Researcher: This site mixes lysines, an arginine and several carboxylates with exposed hydrophobic side chains, so a binder has to cover greasy surface without stranding a charge. The target is the 50S ribosomal protein L7ae-like protein from Bacillota, and the binder is an antibody Fv.

Target: MLSKIDPNSRFVGFKQSKRAIENGDASCAYIAEDCEPQMRQYLETLCRNHNVKIEYLPTMKQLGTECGIEVDAAVAVIRQSH

Starting design: VH: EVQLVQSGAEVKKPGESLKISCKGSGYDFTSYYIGWVRQMPGKGLEWMGIIQPASSKTRYSPSFQGQVTISADKSISTAYLQWSSLKASDTAMYYCARFDDDLEAFDFWGQGTLVTVSS VL: DIQMTQSPSSLSASVGDRVTITCRASQSVDSFLNWYQQKPGKAPKLLIYAASLLYSGVPSRFSGSGSGTDFTLTISSLQPEDFATYYCQQVEKYPLTFGQGTKVEVK

Here is the predicted structure of the unmutated complex.
């Protein structure tokens, strides 16, 4: 669960998550099922191309809450461990 | 349905104060940012600043820092733009817009508030 | 501040034309660029976010491309409702600056 993971072990939001996946810094991505359709499709393709596992949450509200942020979030990724 | 409804048009004189409002509905107001955009008559769009209603944290364009105050009252889902002393050069259309931090874009806009400042 | 320069400032086109509008940033904005459409007397509306992602409900004749400093909005076959002013906006760094706009007029 995202809420059990050290906040310093994850990237939250599209900008940070995109960069982390591209740079090989992501081990898993969490995607909200209700986010903008082309963003969801883009993130799914990006994760597939970079061999990043995808987990889904029902809503952006829940994903934001589980990441402990004050805004809804479409995506978060877990940092690749060394 | 997401809506941003702005307060009505204003006709003011130089030196007067003004506070215009932007009320959000159809979504969790505290889960998104609100930005303000100026459009002078016949001109383009100018980003003025942004507020996170949940925290009241603001960021201003350098061109507007110290010229306006952006605020919000999350208990009534409303953001504000205010001037302590209007100038004739403040005559413009003012838009509020919801900023989605994931899209990094203004996805819903208010209808605009026309502010006219003349002697 | 990152300056955004659109070209052309205006253009005349006919229904059915392919229209291309460019936006250049004074420094890299990665892919964090949006396109908006504004008709007279109306608020802007979002067309494209993240340089190339089509916002939900926007017709597929609109497309965006580019990264870094050079970006393009394309309307593949202009429709009567597409006569409007188009703005790019970078969202990589504050202040979140707009381009000066491109007016698309009937020929």
């Amino acid at each position: 669960m995202l809420s059990k993971i050290d906040p310093n072990s994850r990237f939250v939001g599209f900008k940070q998550s995109k960069r982390a996946i591209e740079n090989g810094d992501a081990s898993c991505a969490y995607i909200a099922e209700d986010c903008e359709p082309q963003m969801r499709q883009y993130l799914e393709t990006l994760c597939r191309n970079h061999n990043v596992k995808i987990e889904y949450l029902p809503t952006m509200k829940q994903l934001g809450t589980e990441c402990g942020i004050e805004v809804d979030a479409a995506v978060a990724v877990i940092r690749q461990s060394h | 349905e997401v809506q941003l409804v702005q307060s009505g048009a204003e006709v003011k004189k130089p030196g007067e104060s003004l506070k215009i409002s932007c009320k959000g509905s159809g979504y969790d107001f505290t889960s998104y940012y609100i930005g303000w955009v100026r459009q002078m008559p016949g001109k383009g769009l100018e980003w003025m600043g942004i507020i996170q209603p949940a925290s009241s944290k603001t960021r201003y364009s350098p061109s507007f820092q110290g010229q306006v105050t952006i605020s919000a009252d999350k208990s009534i889902s409303t953001a504000y733009l205010q001037w302590s002393s209007l100038k004739a050069s403040d005559t413009a259309m003012y838009y509020c817009a919801r900023f989605d931090d994931d899209l990094e874009a203004f996805d819903f806009w208010g209808q605009g508030t026309l502010v006219t400042v003349s002697s | 501040d990152i300056q955004m320069t659109q070209s052309p400032s205006s253009l005349s086109a006919s229904v059915g034309d392919r229209v291309t509008i460019t936006c250049r940033a004074s420094q890299s904005v990665d892919s964090f660029l949006n396109w908006y459409q504004q008709k007279p007397g109306k608020a802007p509306k979002l067309l494209i976010y993240a340089a190339s992602l089509l916002y939900s409900g926007v017709p597929s004749r609109f497309s965006g491309s580019g990264s870094g400093t050079d970006f393009t909005l394309t309307i593949s076959s202009l429709q009567p409702e597409d006569f409007a002013t188009y703005y790019c906006q970078q969202v990589e760094k504050y202040p979140l600056t707009f381009g000066q706009g491109t007016k698309v007029e009937v020929k």

Modeller: Every structure and every effect on binding here is computed, not measured. H: and L: mark the binder's heavy and light chains, and unprefixed residues are the target's. Numbering runs sequentially along each chain, following no antibody scheme.

Researcher: How does isoleucine in place of L:Ser31, in CDR-L1, change affinity?

Modeller: It probably raises it, by prediction, and this mutant becomes the running best. Serine only grazes Lys18, whereas isoleucine rests against it, plausibly using the hydrocarbon stretch of the lysine as a packing surface.

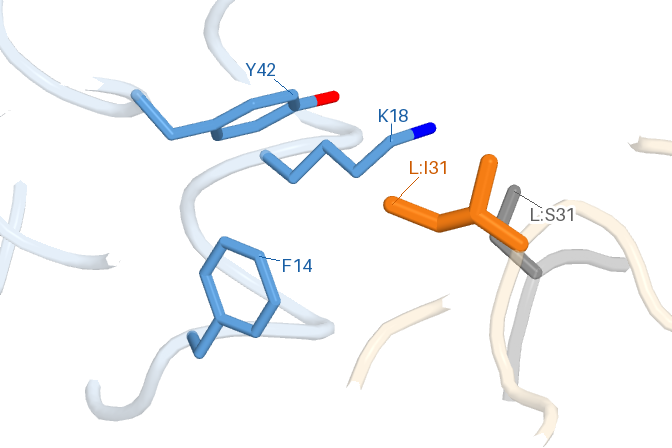
Isoleucine (orange) in place of L:Ser31 (gray), with the target's Phe14, Lys18 and Tyr42 in blue. Only one of the repeated predictions is pictured each time, with dashes for its possible hydrogen bonds; the text goes by what most predictions agree on, which may be fewer bonds.

Researcher: Can you tell me whether tryptophan in place of L:Ile31, with methionine in place of L:Leu54 in CDR-L2, improves affinity?

Modeller: No, predicted affinity drops. Tryptophan still meets Lys18, and methionine adds packing to the backbone hydrogen bond with Gln38. However, L:Asp30 loses its salt bridge to Lys18 and H:Glu104 its packing against Lys15, which may outweigh the gains.

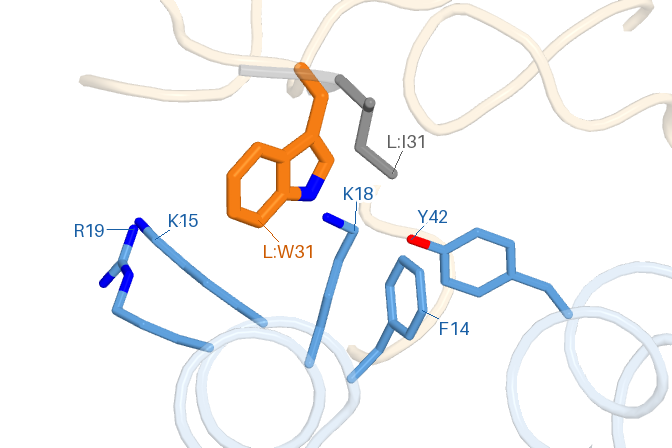
Tryptophan in place of L:Ile31, with Phe14, Lys15, Lys18 and Arg19.

Researcher: Is glutamate in place of H:Ala54 in CDR-H2, with glycine in place of L:Asp30 in CDR-L1, an improvement or a regression?

Modeller: A predicted regression. Glutamate keeps alanine's contact with Glu70 but brings like charges together, while glycine gives up the salt bridges to Lys18 and Arg19. Either swap could be responsible.

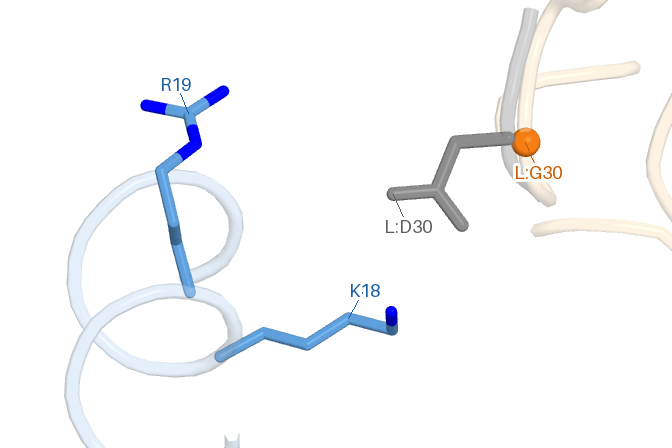
Glycine in place of L:Asp30, with Lys18 and Arg19.

Researcher: What happens to affinity with arginine in place of L:Tyr55 in CDR-L2 and tyrosine in place of L:Glu92 in CDR-L3?

Modeller: It is expected to fall. Arginine trades packing against Glu36 for a salt bridge. The new tyrosine retains the backbone hydrogen bond to Lys15 but cannot form glutamate's salt bridges to Lys15 and Arg19, and L:Asp30 also lets go of Arg19.

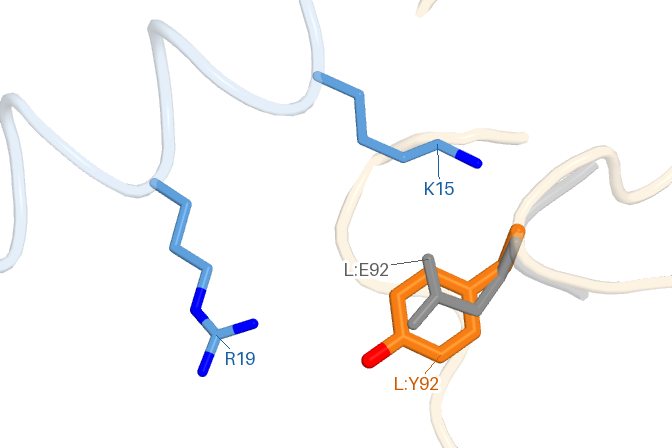
Tyrosine in place of L:Glu92, with Lys15 and Arg19.

Researcher: Does affinity improve with aspartate in place of both H:Glu104, in CDR-H3, and L:Ile31?

Modeller: No, modelled affinity drops. H:Asp104 keeps the salt bridge to Lys15 and L:Asp31 makes one to Lys18, but both positions stop packing against their lysines. That suggests charge pairing alone does not replace contact along these long side chains.

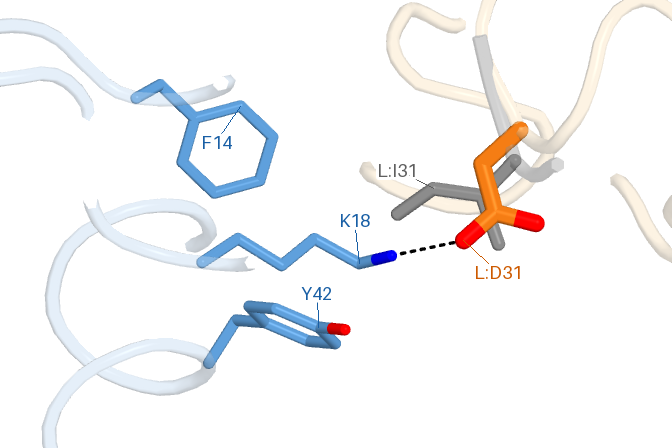
Aspartate in place of L:Ile31, with Phe14, Lys18 and Tyr42.

Researcher: Is arginine in place of L:Tyr55, now with aspartate in place of L:Glu92, better or worse than the running best?

Modeller: Neither; it is predicted to perform on par and is not adopted. Arginine again pairs with Glu36, and aspartate preserves glutamate's bonds to Lys15 and Arg19. This differs from the earlier arginine mutant only at L:92, so aspartate does better there than tyrosine, presumably through its charge.

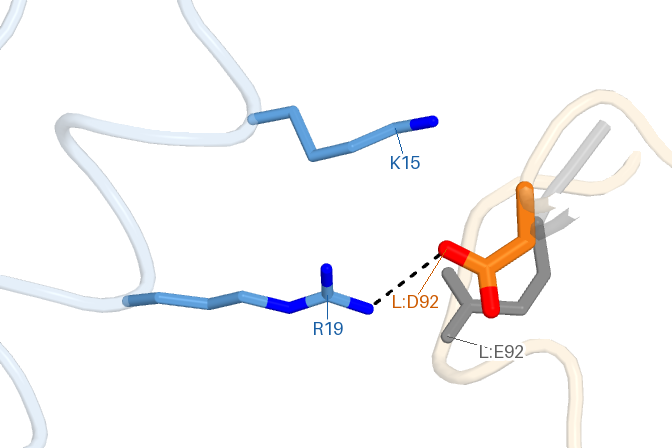
Aspartate in place of L:Glu92, with Lys15 and Arg19.

Researcher: How do methionine in place of H:Asp102, in CDR-H3, and alanine in place of L:Leu54 change affinity?

Modeller: They probably leave it unchanged, as modelled, so the running best stands. Methionine loses aspartate's hydrogen bond to the Ala74 backbone but extends the packing from Ala73 and Ala74 to Met60 and Asp72, perhaps an even trade. Alanine keeps the bond to Gln38, which needs only its backbone.

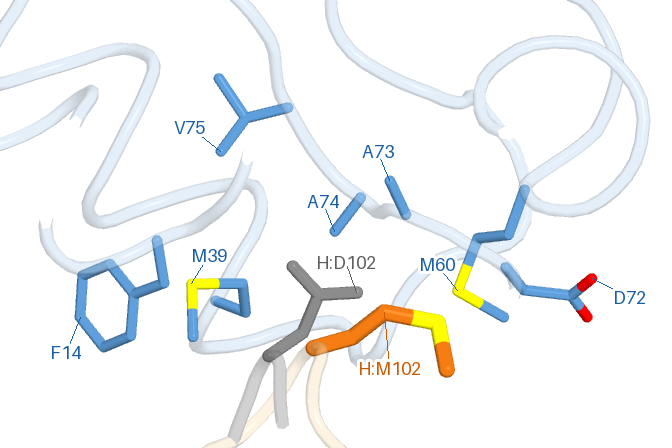
Methionine in place of H:Asp102, with Met60, Asp72, Ala73 and Ala74.

Researcher: Would phenylalanine in place of L:Ile31, with serine in place of L:Leu53 in CDR-L2, improve affinity?

Modeller: No, predicted affinity drops sharply. Isoleucine lies against Lys18 and leucine against Gln38 and Tyr42, but the mutant cannot be placed reliably on the target, so there are no new contacts to explain the loss.

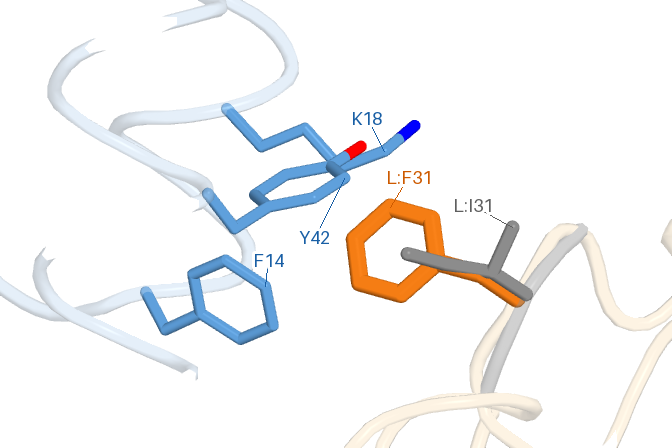
Phenylalanine in place of L:Ile31, overlaid on the earlier design's pose, with Phe14, Lys18 and Tyr42.

Researcher: Is tryptophan in place of L:Asp30, with phenylalanine in place of L:Tyr55, an improvement or a regression?

Modeller: A large predicted regression, with no trustworthy binding geometry. The swaps remove the carboxylate that pairs with Lys18 and Arg19 and the hydroxyl of the ring beside Glu36. I suspect the lost charge, but this mutant cannot separate them.

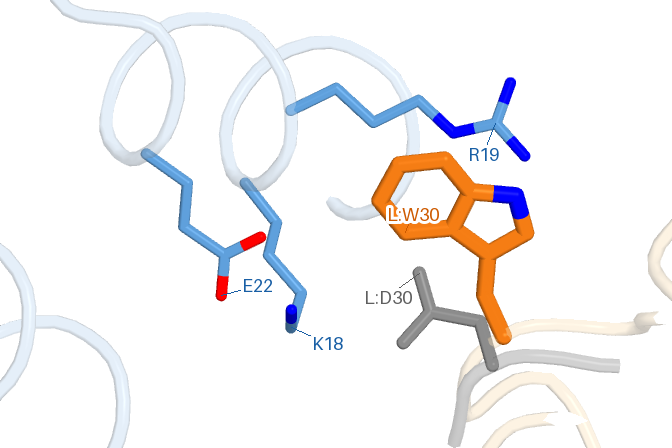
Tryptophan in place of L:Asp30, with Lys18, Arg19 and Glu22.

Researcher: What does valine in place of both L:Ile31 and its neighbour L:Phe32 do to affinity?

Modeller: It probably lowers it, by prediction. L:Val31 no longer holds contact with Lys18, and L:Val32 merely brushes Lys15, where phenylalanine covers both Phe14 and Lys15. L:Ala50 also loses Phe14, and L:Asp30 its bridge to Lys18. The smaller side chains seem to leave this helix underpacked.

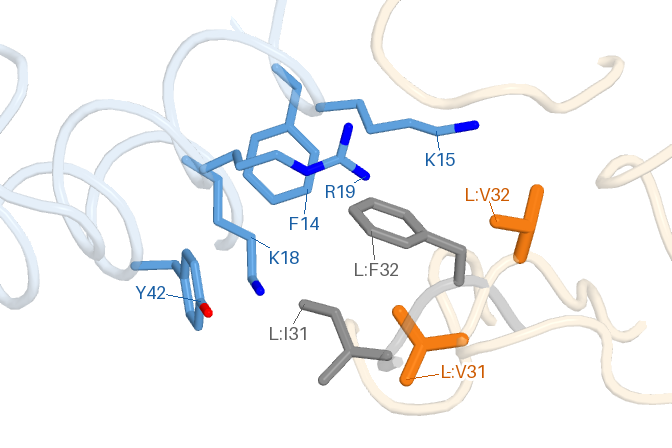
Valine in place of L:Phe32 and L:Ile31, with Phe14, Lys15 and Lys18.

Researcher: Can you say whether asparagine in place of H:Asp102, with threonine in place of L:Ile31, improves affinity?

Modeller: No, computed affinity is steady, and neither swap is kept. Asparagine preserves the contacts with Ala73 and Ala74 and adds a hydrogen bond to the Asp72 backbone, while threonine still leans on Lys18. A charge at H:102 therefore looks dispensable.

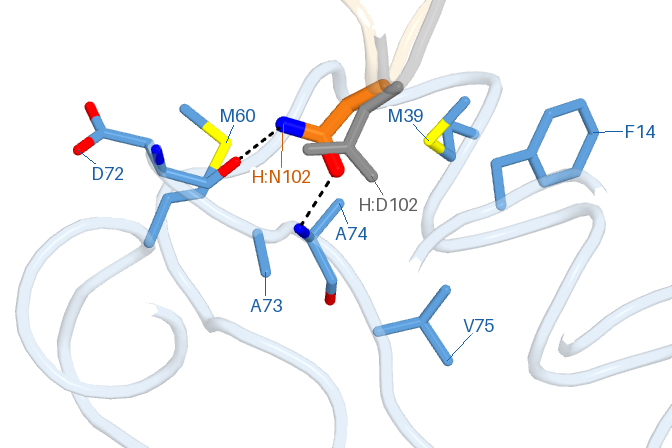
Asparagine in place of H:Asp102, with Asp72, Ala73 and Ala74.

Researcher: Is glutamine in place of L:Ile31, with threonine in place of L:Tyr55, a step forward or back?

Modeller: A large step back in predicted binding. Glutamine maintains packing with Lys18 and adds a hydrogen bond, but L:Asp30 loses its bridge to that lysine. Threonine scarcely reaches Glu36, so it may be too short to stand in for tyrosine.

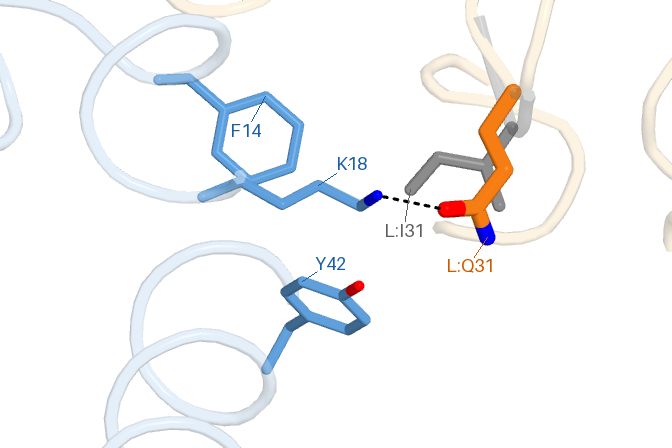
Glutamine in place of L:Ile31, with Phe14, Lys18 and Tyr42.

Researcher: How does affinity respond to leucine in place of the framework residue L:Tyr49 and tyrosine in place of L:Leu53?

Modeller: It is expected to fall steeply, and no dependable complex emerges. In the running best, L:Tyr49 sits against Glu36 and Met39 and hydrogen-bonds to the Met39 backbone, which a leucine side chain cannot do. Tyrosine at L:53 might also crowd Gln38 and Tyr42, though both explanations are conjecture.

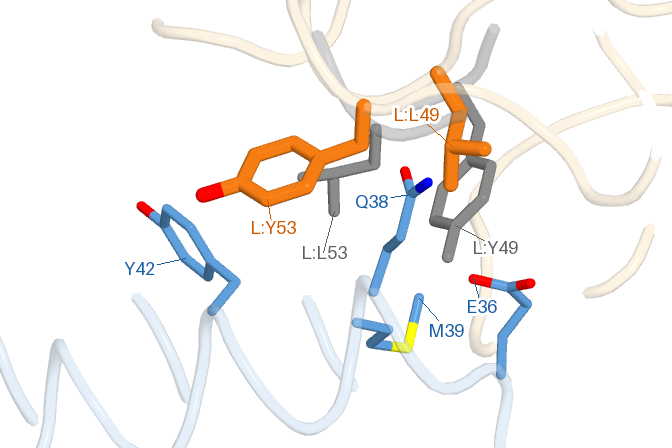
Tyrosine in place of L:Leu53 and leucine in place of L:Tyr49, with Glu36, Gln38, Met39 and Tyr42.

Researcher: Does arginine in place of H:Ser31 in CDR-H1, with leucine in place of H:Asp102, improve affinity?

Modeller: No, predicted affinity drops. Where serine skims Glu70, Val71 and Asp72, arginine packs against them, pairs with Asp72 and hydrogen-bonds to Thr65 and the Lys61 and Asp72 backbones. Leucine reaches Cys35, Met39 and Met60. Yet the hydrogen bond to Ala74 disappears, as does the salt bridge from H:Glu104 to Lys15, and these losses may cost more than the new contacts return.

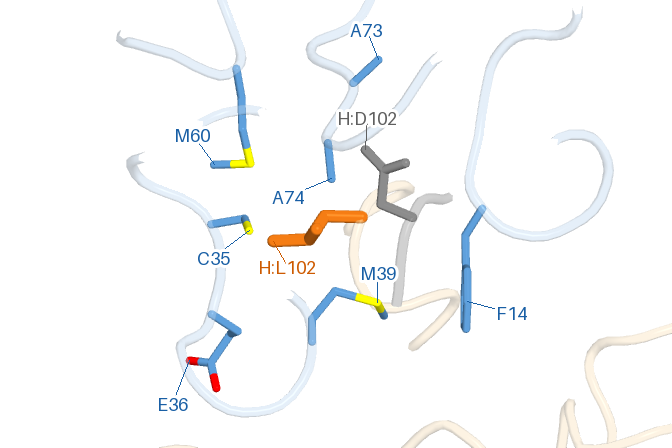
Leucine in place of H:Asp102, with Cys35, Met39, Met60 and Ala74.

Researcher: Is glycine in place of H:Ser31, with histidine in place of H:Asp101 in CDR-H3, an improvement or a regression?

Modeller: A predicted improvement, and both swaps join L:Ile31 in the running best. Glycine forms a backbone-to-backbone hydrogen bond with Asp72. Histidine settles against Val12 and Val71, where aspartate has no lasting contact. A more flexible backbone and a ring covering the valines could each help.

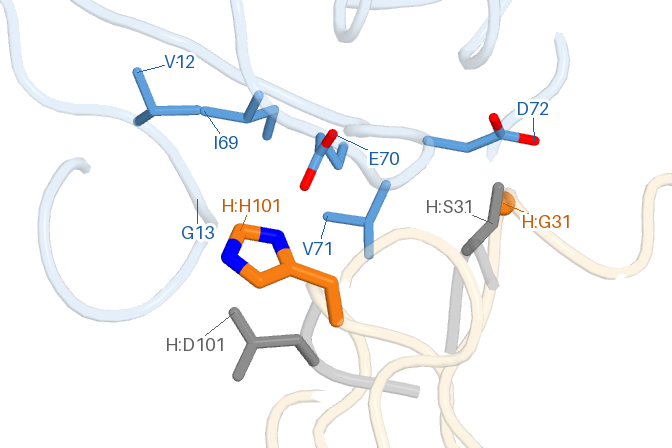
Glycine in place of H:Ser31 and histidine in place of H:Asp101, with Val12, Val71 and Asp72.

Researcher: How does serine in place of L:Asp30 change affinity?

Modeller: It probably lowers it, as modelled. The salt bridges to Lys18 and Arg19 vanish, and serine finds no steady partner. Because this swap comes alone, it supports what the glycine and tryptophan mutants suggest, that the carboxylate matters here.

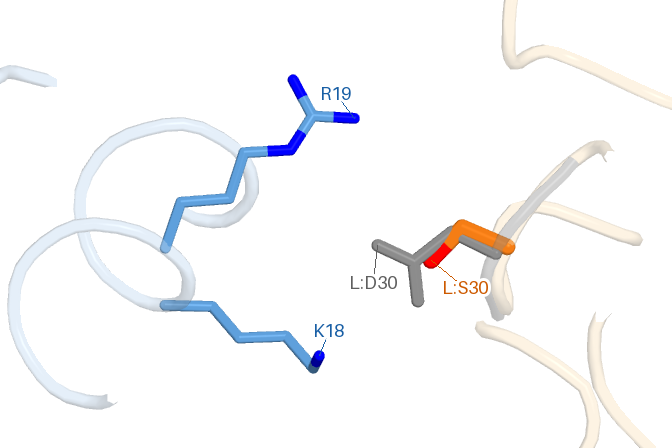
Serine in place of L:Asp30, with Lys18 and Arg19.

Researcher: Do lysine in place of H:Tyr32 in CDR-H1 and arginine in place of H:Gln52 in CDR-H2 improve affinity?

Modeller: Yes, predicted affinity improves, and both are kept. Tyrosine has only glancing contact with Met60, Val71 and Asp72, whereas lysine forms a salt bridge with Asp72. Arginine lies against Val71 as glutamine does. Positive charge plausibly suits this acidic loop, though neither swap is tested alone.

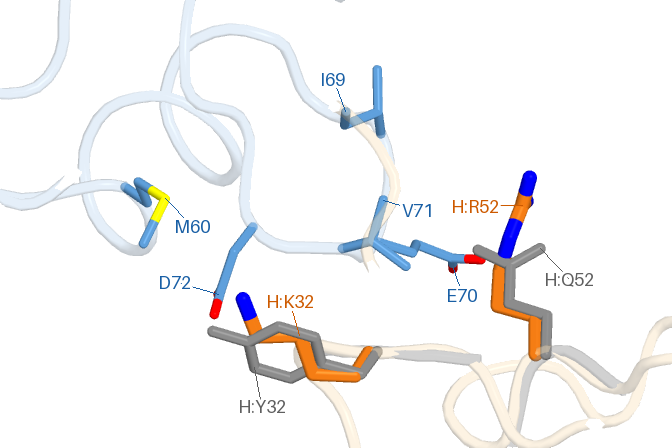
Arginine in place of H:Gln52 and lysine in place of H:Tyr32, with Met60, Glu70, Val71 and Asp72.

Researcher: Which design is best overall?

Modeller: That one, carrying L:Ile31, H:Gly31, H:Lys32, H:Arg52 and H:His101. Its predicted binding is far better than the starting design's, and its interface is modelled with confidence.

Final design: VH: EVQLVQSGAEVKKPGESLKISCKGSGYDFTGKYIGWVRQMPGKGLEWMGIIRPASSKTRYSPSFQGQVTISADKSISTAYLQWSSLKASDTAMYYCARFDHDLEAFDFWGQGTLVTVSS VL: DIQMTQSPSSLSASVGDRVTITCRASQSVDIFLNWYQQKPGKAPKLLIYAASLLYSGVPSRFSGSGSGTDFTLTISSLQPEDFATYYCQQVEKYPLTFGQGTKVEVK

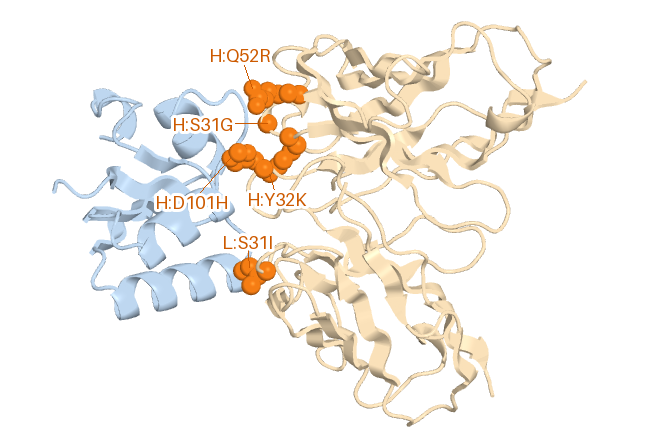
The whole final complex, target pale blue and binder pale orange, with side chains that differ from the start as orange spheres.

Researcher: So what does this target want from a binder?

Modeller: Along the basic helix, the predictions favor carboxylates at L:30, L:92 and H:104 to meet Lys15, Lys18 and Arg19, with L:Ile31 and L:Phe32 packing against Phe14 and the lysines. Threonine appears tolerable at L:31, while mutants with an aromatic residue, valine, aspartate or glutamine there fare worse, always alongside another swap.

Around Glu36 to Tyr42, they favor keeping L:Tyr49 and L:Leu53, and tyrosine or possibly arginine at L:55. Near the loop from Ile69 to Ala74, they favor glycine at H:31 together with histidine at H:101, and basic side chains at H:32 and H:52 as a pair. H:102 appears to accept aspartate, asparagine or methionine.

They argue against removing the acids that face the basic helix, shrinking the side chains that cover it, and perhaps placing an acid beside Glu70. Extra contacts alone are no reason to keep a swap, especially when an existing salt bridge to that helix is lost.